Client: The target is acylphosphatase from an Opitutae bacterium.

Target sequence: MAEKSEYRRVRIVYSGRVQGVGFRWQVEREASGFEVTGFVRNLSDGTVEMMVEGKRVETCRMIEAVERRLRDYWKSKTEDEREGEPQFDGFSIDYL

Starting minibinder sequence: SAAAARRYRELQARGVASMTISERLRSLDYEITQVQGRYDRLSEDLRAARRRGDTAGARRIRARMRGVKREDRRLVAQLRALPPQ

Consultant: All structures and binding effects here are computed predictions, not measurements.

Client: The binder's R26, in helix 2, rests against the target's V21. Is the R26→E mutant worth pursuing for binding?

Consultant: Yes, it is predicted to bind far better. E26 keeps the V21 contact and adds a hydrogen bond to the target's Y73. That bond probably helps, and a negative charge may suit this arginine-bearing face better than a positive one. This mutant becomes the running best.

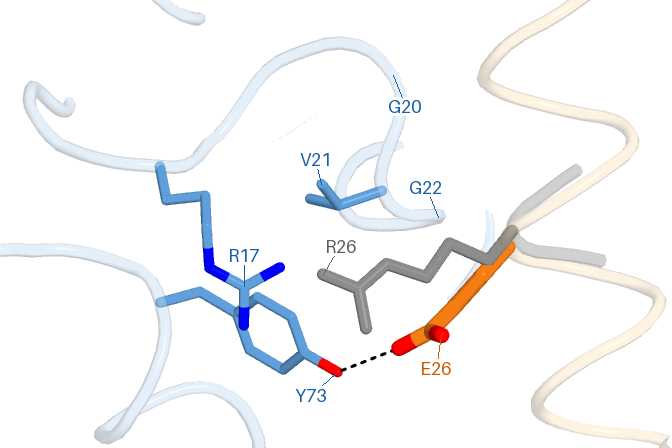
R26→E, with the old side chain in gray, the new one in orange, and target residues R17, G20, V21, G22 and Y73 in blue. The close-ups each come from a single predicted structure, whose polar contacts are dashed; some don't hold up in repeat predictions, and the text doesn't count them.

Client: The binder's E26 now touches the target's V21 and Y73. Verdict on E26→L?

Consultant: Strongly detrimental, by prediction. Leucine still meets V21 but cannot hydrogen-bond to Y73, and the binder's L25 loses the target's G22. A new contact between binder T33 and target Q19 apparently does not compensate. E26 stays.

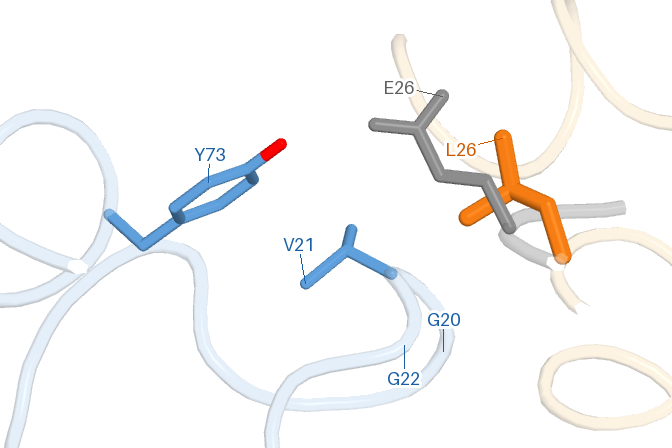
E26→L beside target residues G20, V21, G22 and Y73.

Client: The binder's terminal Q85 hydrogen-bonds through its backbone to the target's R29. How does Q85→Y alter the interaction?

Consultant: It leaves the predicted interaction about the same. Tyrosine lies against the target's Q26, R29 and R69, but contacts from a presumably mobile tail may be worth little. The running best keeps Q85.

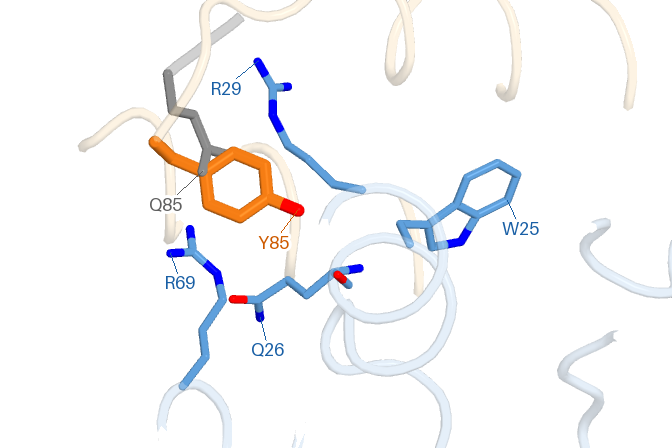
Q85→Y with target residues W25, Q26, R29 and R69.

Client: In helix 3, the binder's V76 sits against the target's W25 and Y95. Quick sanity check on V76→K: gain, loss, or wash?

Consultant: A large predicted loss. The mutant cannot be placed reliably on the target, so its contacts are unknown. A long, charged side chain is probably a poor substitute for a compact nonpolar one beside these aromatic rings.

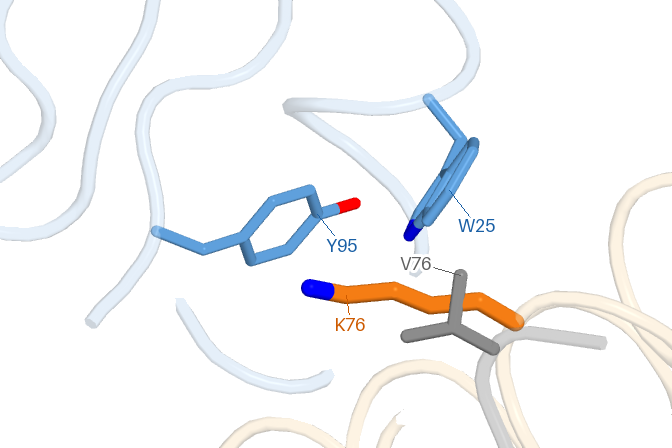
V76→K near target residues W25 and Y95.

Client: The binder's R80, also in helix 3, touches the target's W25 and forms a salt bridge with its E28. Would R80→E hurt the binder's grip?

Consultant: Yes, it is expected to weaken binding greatly. E80 loses both contacts and only grazes the target's Y95. Reversing the charge likely turns attraction to E28 into repulsion.

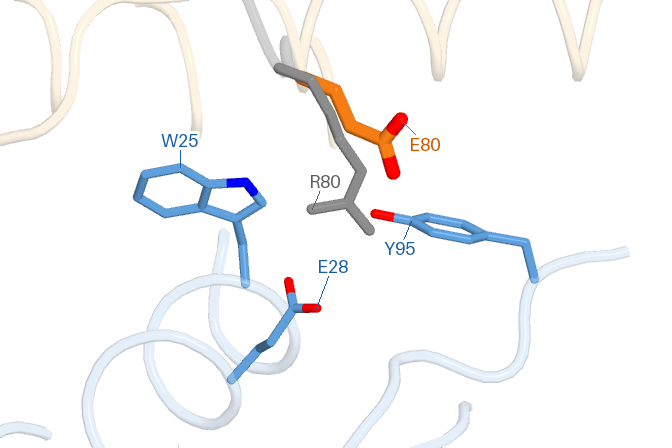
R80→E with target residues W25, E28 and Y95.

Client: Back to the binder's E26, which contacts the target's V21 and Y73. Is E26→Y worth pursuing?

Consultant: No, predicted binding is far worse, and no dependable bound arrangement emerges. With arginine and leucine also trailing glutamate, the site seems to prefer an acidic group to bulk or positive charge.

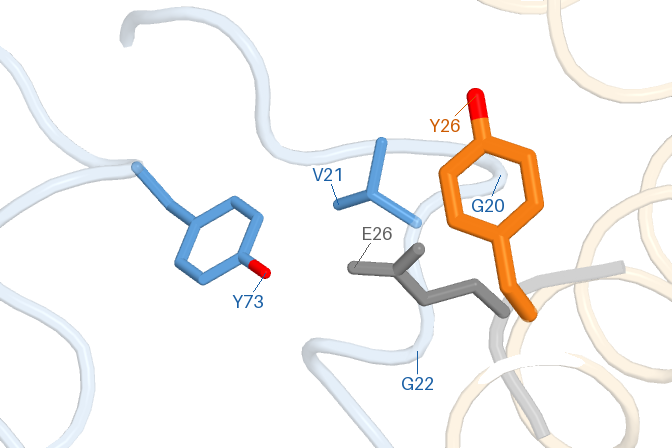
E26→Y near target residues G20, V21, G22 and Y73.

Client: The binder's D29, in helix 2, nestles against the target's G20, G22 and W25. It hydrogen-bonds to W25 and the backbone of V21 and G22, and forms a salt bridge with R24. Verdict on D29→F?

Consultant: Severely detrimental in the prediction, with no trustworthy placement of the binder. A small carboxylate can accept hydrogen bonds from a loop's backbone while pairing with an arginine. Phenylalanine can do neither and is probably too large for the space.

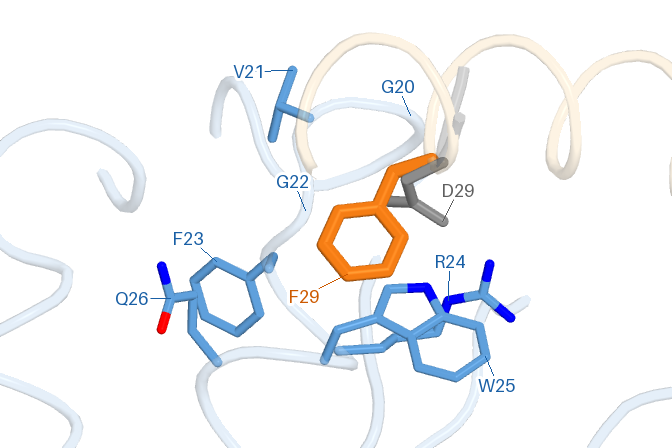
D29→F, laid onto the earlier design's pose, with target residues G20 through Q26.

Client: The binder's L79, in helix 3, leans on the target's W25. State how L79→I alters the interaction.

Consultant: The modelled interaction is diminished. Isoleucine still reaches W25, but the binder's L25 loses the target's G22. The side chains are the same size, so the likely cause is shape: branching nearer the backbone may fit the ring less well.

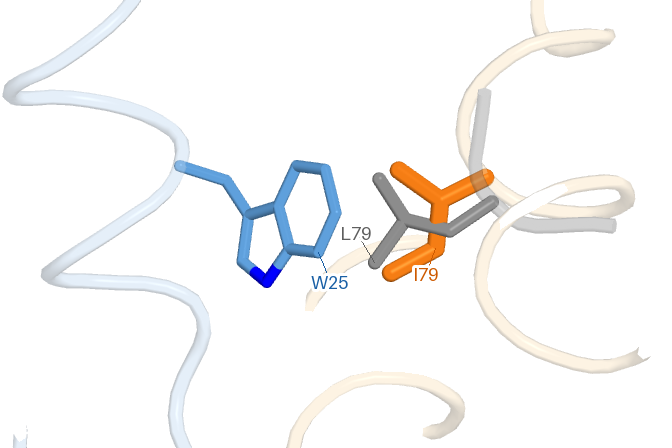
L79→I beside the target's W25.

Client: The binder's D72, in helix 3, lies against the target's L96. Is D72→L a gain, a loss, or a wash?

Consultant: A predicted gain. Leucine also meets L96, and a nonpolar partner probably suits that residue better than a charge does. The binder's Q36 trades its L96 contact for a hydrogen bond to the target's Y95 backbone, while binder L25 leaves target G22. L72 joins E26 in the running best.

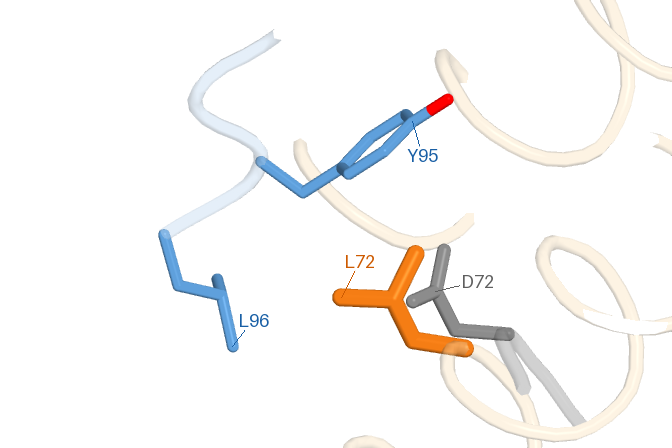
D72→L with target residues Y95 and L96.

Client: The binder's Y30, in helix 2, covers the target's G20. Would Y30→S hurt the grip?

Consultant: Yes, it is predicted to weaken binding. Serine still touches G20, so the contacts alone do not explain the drop. Possibly a broad ring covers the glycine's exposed backbone more fully.

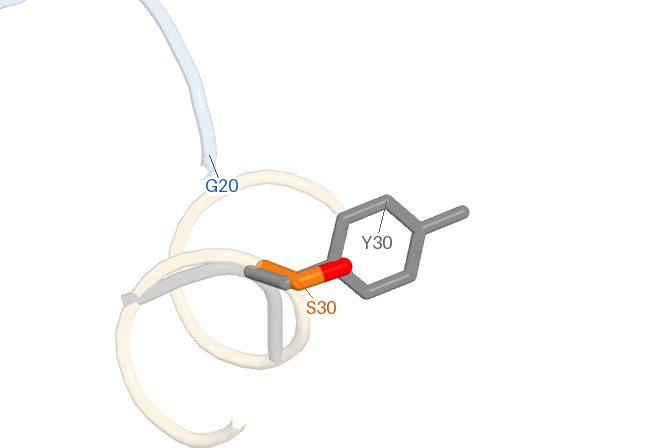
Y30→S beside the target's G20.

Client: In the running best, the binder's R80 still pairs with the target's E28. Is R80→L worth pursuing?

Consultant: No, computed binding is worse. Leucine makes no consistent contact with the target. Since both neutral and acidic replacements fall behind, the positive charge reaching E28 seems to matter.

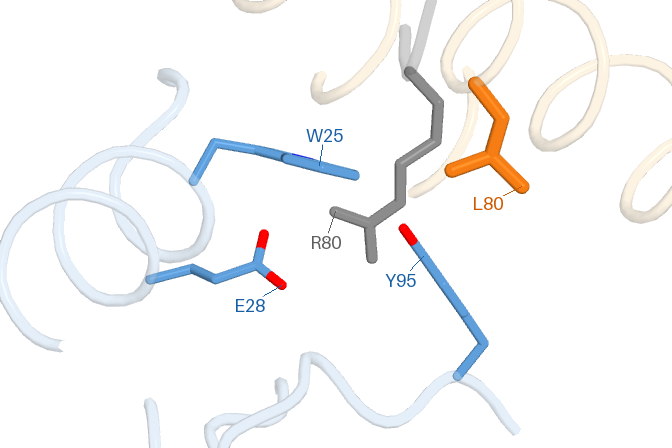
R80→L with target residues W25, E28 and Y95.

Client: The binder's L72 rests on the target's L96. Verdict on L72→A?

Consultant: Detrimental, as modelled. Alanine touches the target's Y95 and L96, and contacts shift elsewhere. Binder L25 gains target G22 and binder D29 gains target W25, but hydrogen bonds to the target's G20, Y95 and R29 disappear. A methyl group probably fills this spot less well than leucine.

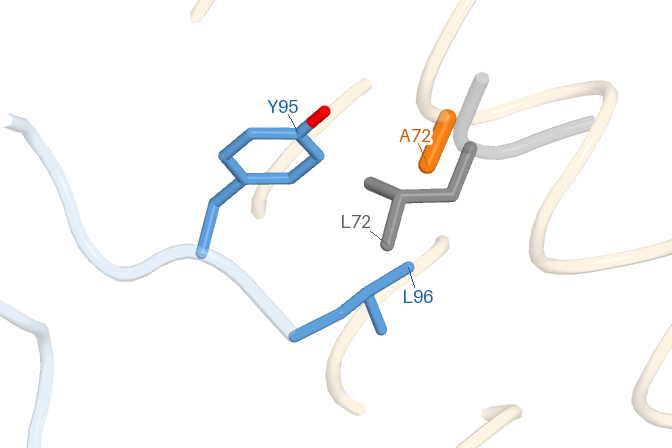
L72→A beside target residues Y95 and L96.

Client: The binder's Q36, in helix 2, touches the target's Y95 and hydrogen-bonds to its backbone and to target R24. How does Q36→N alter the interaction?

Consultant: The predicted interaction is diminished. Asparagine keeps Y95 but loses R24, plausibly because it is one carbon shorter. Binder I32 and T33 also let go of target Y95 and G20, respectively, although binder L25 and D29 gain contacts.

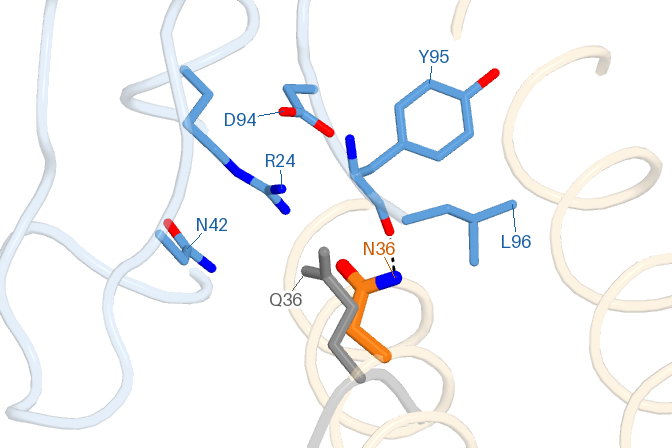
Q36→N with target residues R24, N42, D94, Y95 and L96.

Client: In helix 1, the binder's A4 only brushes the target's Q19, G20 and V21. Quick check on A4→D: gain, loss, or wash?

Consultant: A predicted loss. Aspartate forms a salt bridge with the target's R17, but binder Y30 loses target G20, and binder Q85 loses target R29. The new pairing at the edge may come at the cost of the fit elsewhere.

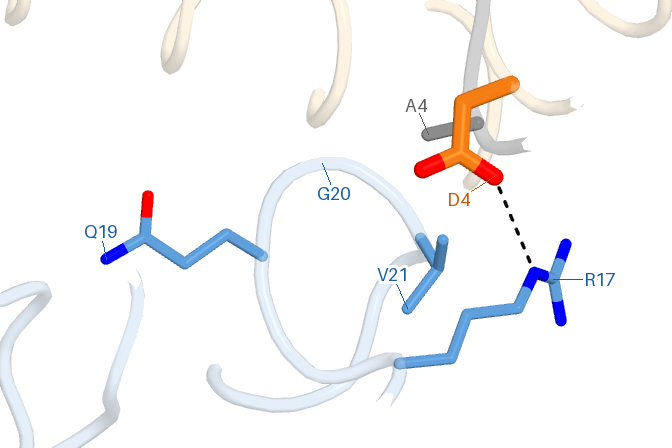
A4→D near target residues R17, Q19, G20 and V21.

Client: The binder's I32, in helix 2, contacts the target's Y95. Would I32→W hurt the grip?

Consultant: Yes, it is expected to weaken binding sharply. Tryptophan reaches the target's R24, W25, I93 and Y95, and the binder's tail gains backbone hydrogen bonds to target R29. Yet binder Y30 and T33 both lose target G20. The bulky ring may lever helix 2 away from that loop.

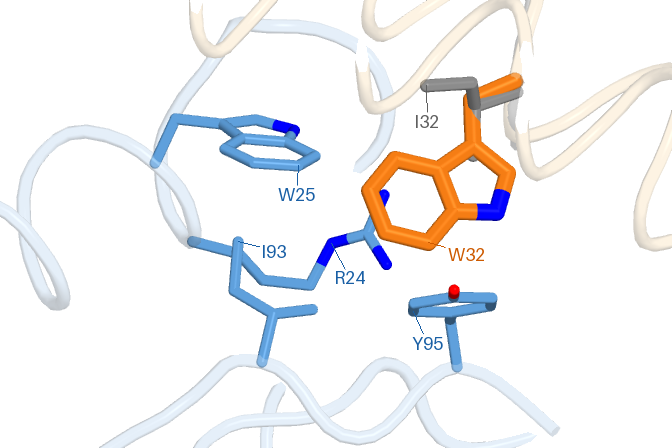
I32→W among target residues R24, W25, I93 and Y95.

Client: The binder's Q36 still bonds to the target's R24 and Y95 backbone. Is Q36→E worth pursuing?

Consultant: Yes, it is predicted to bind better. Glutamate gives up Y95 but forms a salt bridge with R24 and a hydrogen bond to the target's N42. It likely benefits from keeping glutamine's reach while adding a complementary charge. The running best now carries E26, E36 and L72.

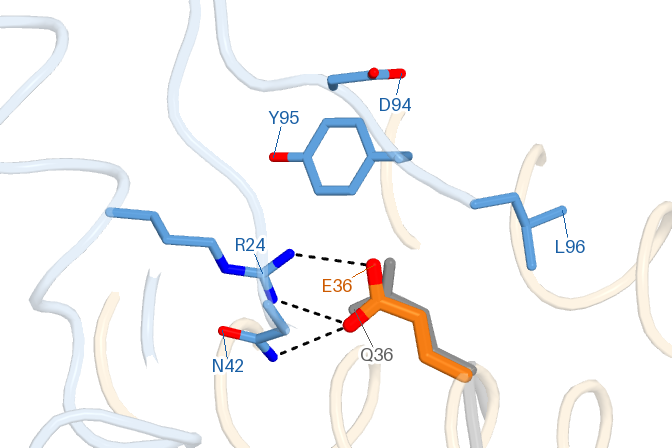
Q36→E with target residues R24, N42, D94, Y95 and L96.

Client: In this design, the binder's L72 touches the target's Y95 and L96. Verdict on L72→D?

Consultant: Strongly detrimental, by prediction. Aspartate keeps Y95 but loses L96. Together with the alanine mutant, this suggests the position needs a sizeable nonpolar side chain. L72 stays.

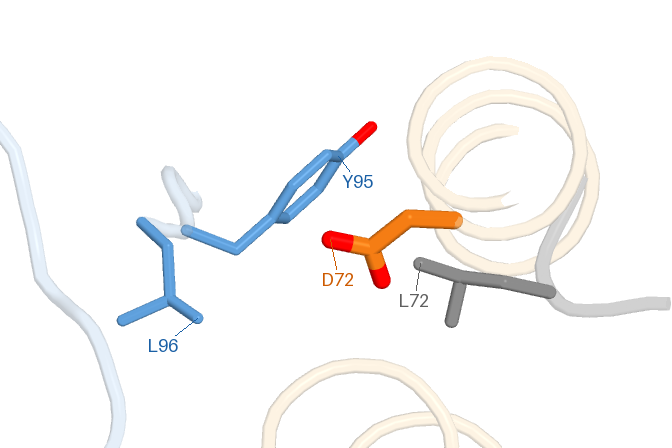
L72→D beside target residues Y95 and L96.

Client: The binder's A3, in helix 1, makes only glancing contact with the target's R17. State how A3→Q alters the interaction.

Consultant: The computed interaction is essentially unaltered. Glutamine settles against R17, and binder R80 regains target W25, but these additions seem to count for little. The edit is not carried forward.

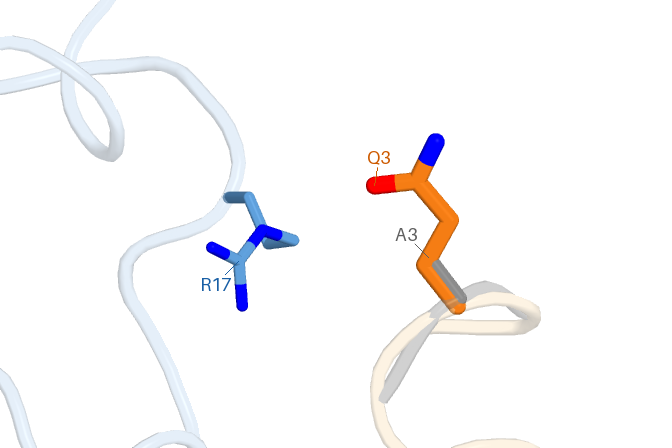
A3→Q beside the target's R17.

Client: Which design comes out best overall?

Consultant: The one combining R26→E, Q36→E and D72→L. It is predicted to bind far better than the starting design, and its interface is modelled with confidence.

Final sequence: SAAAARRYRELQARGVASMTISERLESLDYEITQVEGRYDRLSEDLRAARRRGDTAGARRIRARMRGVKRELRRLVAQLRALPPQ

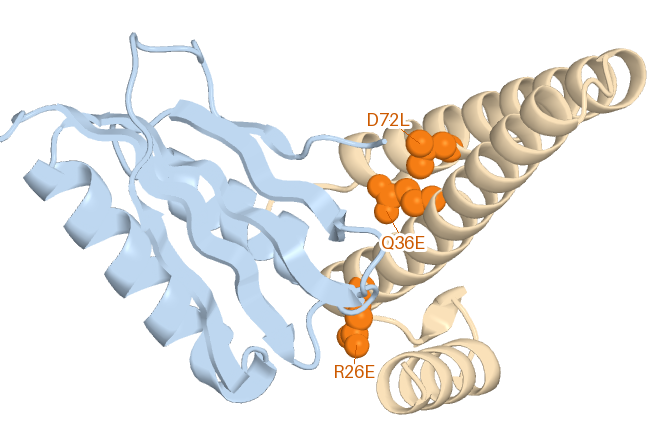
The whole final complex, with the target in pale blue, the binder in pale orange, and the changed side chains E26, E36 and L72 as orange spheres.

Client: What does this target want from a binder?

Consultant: The predictions favor acidic side chains along binder helix 2. D29 holds the backbone of the target's G20–G22 loop and pairs with its R24, while E36 reaches the target's R24 and N42. Glutamate is also preferred at binder position 26, beside target V21, although its bond to target Y73 is not evident in the final model. The binder's Y30 and T33 complete the cover over G20.

On helix 3, they favor well-fitted nonpolar side chains: L72 against the target's Y95 and L96, V76 against its Y95, and L79 against its W25. Beside these, the binder's R80 supplies a positive charge for the target's E28.

They disfavor the charges tried at binder positions 72 and 76, aromatic bulk at 26, 29 and 32, shorter side chains at 30, 36 and 72, and loss of the arginine at 80. Extra contacts near the binder's ends bring no predicted gain, so matching charge and shape at the center of the interface comes first.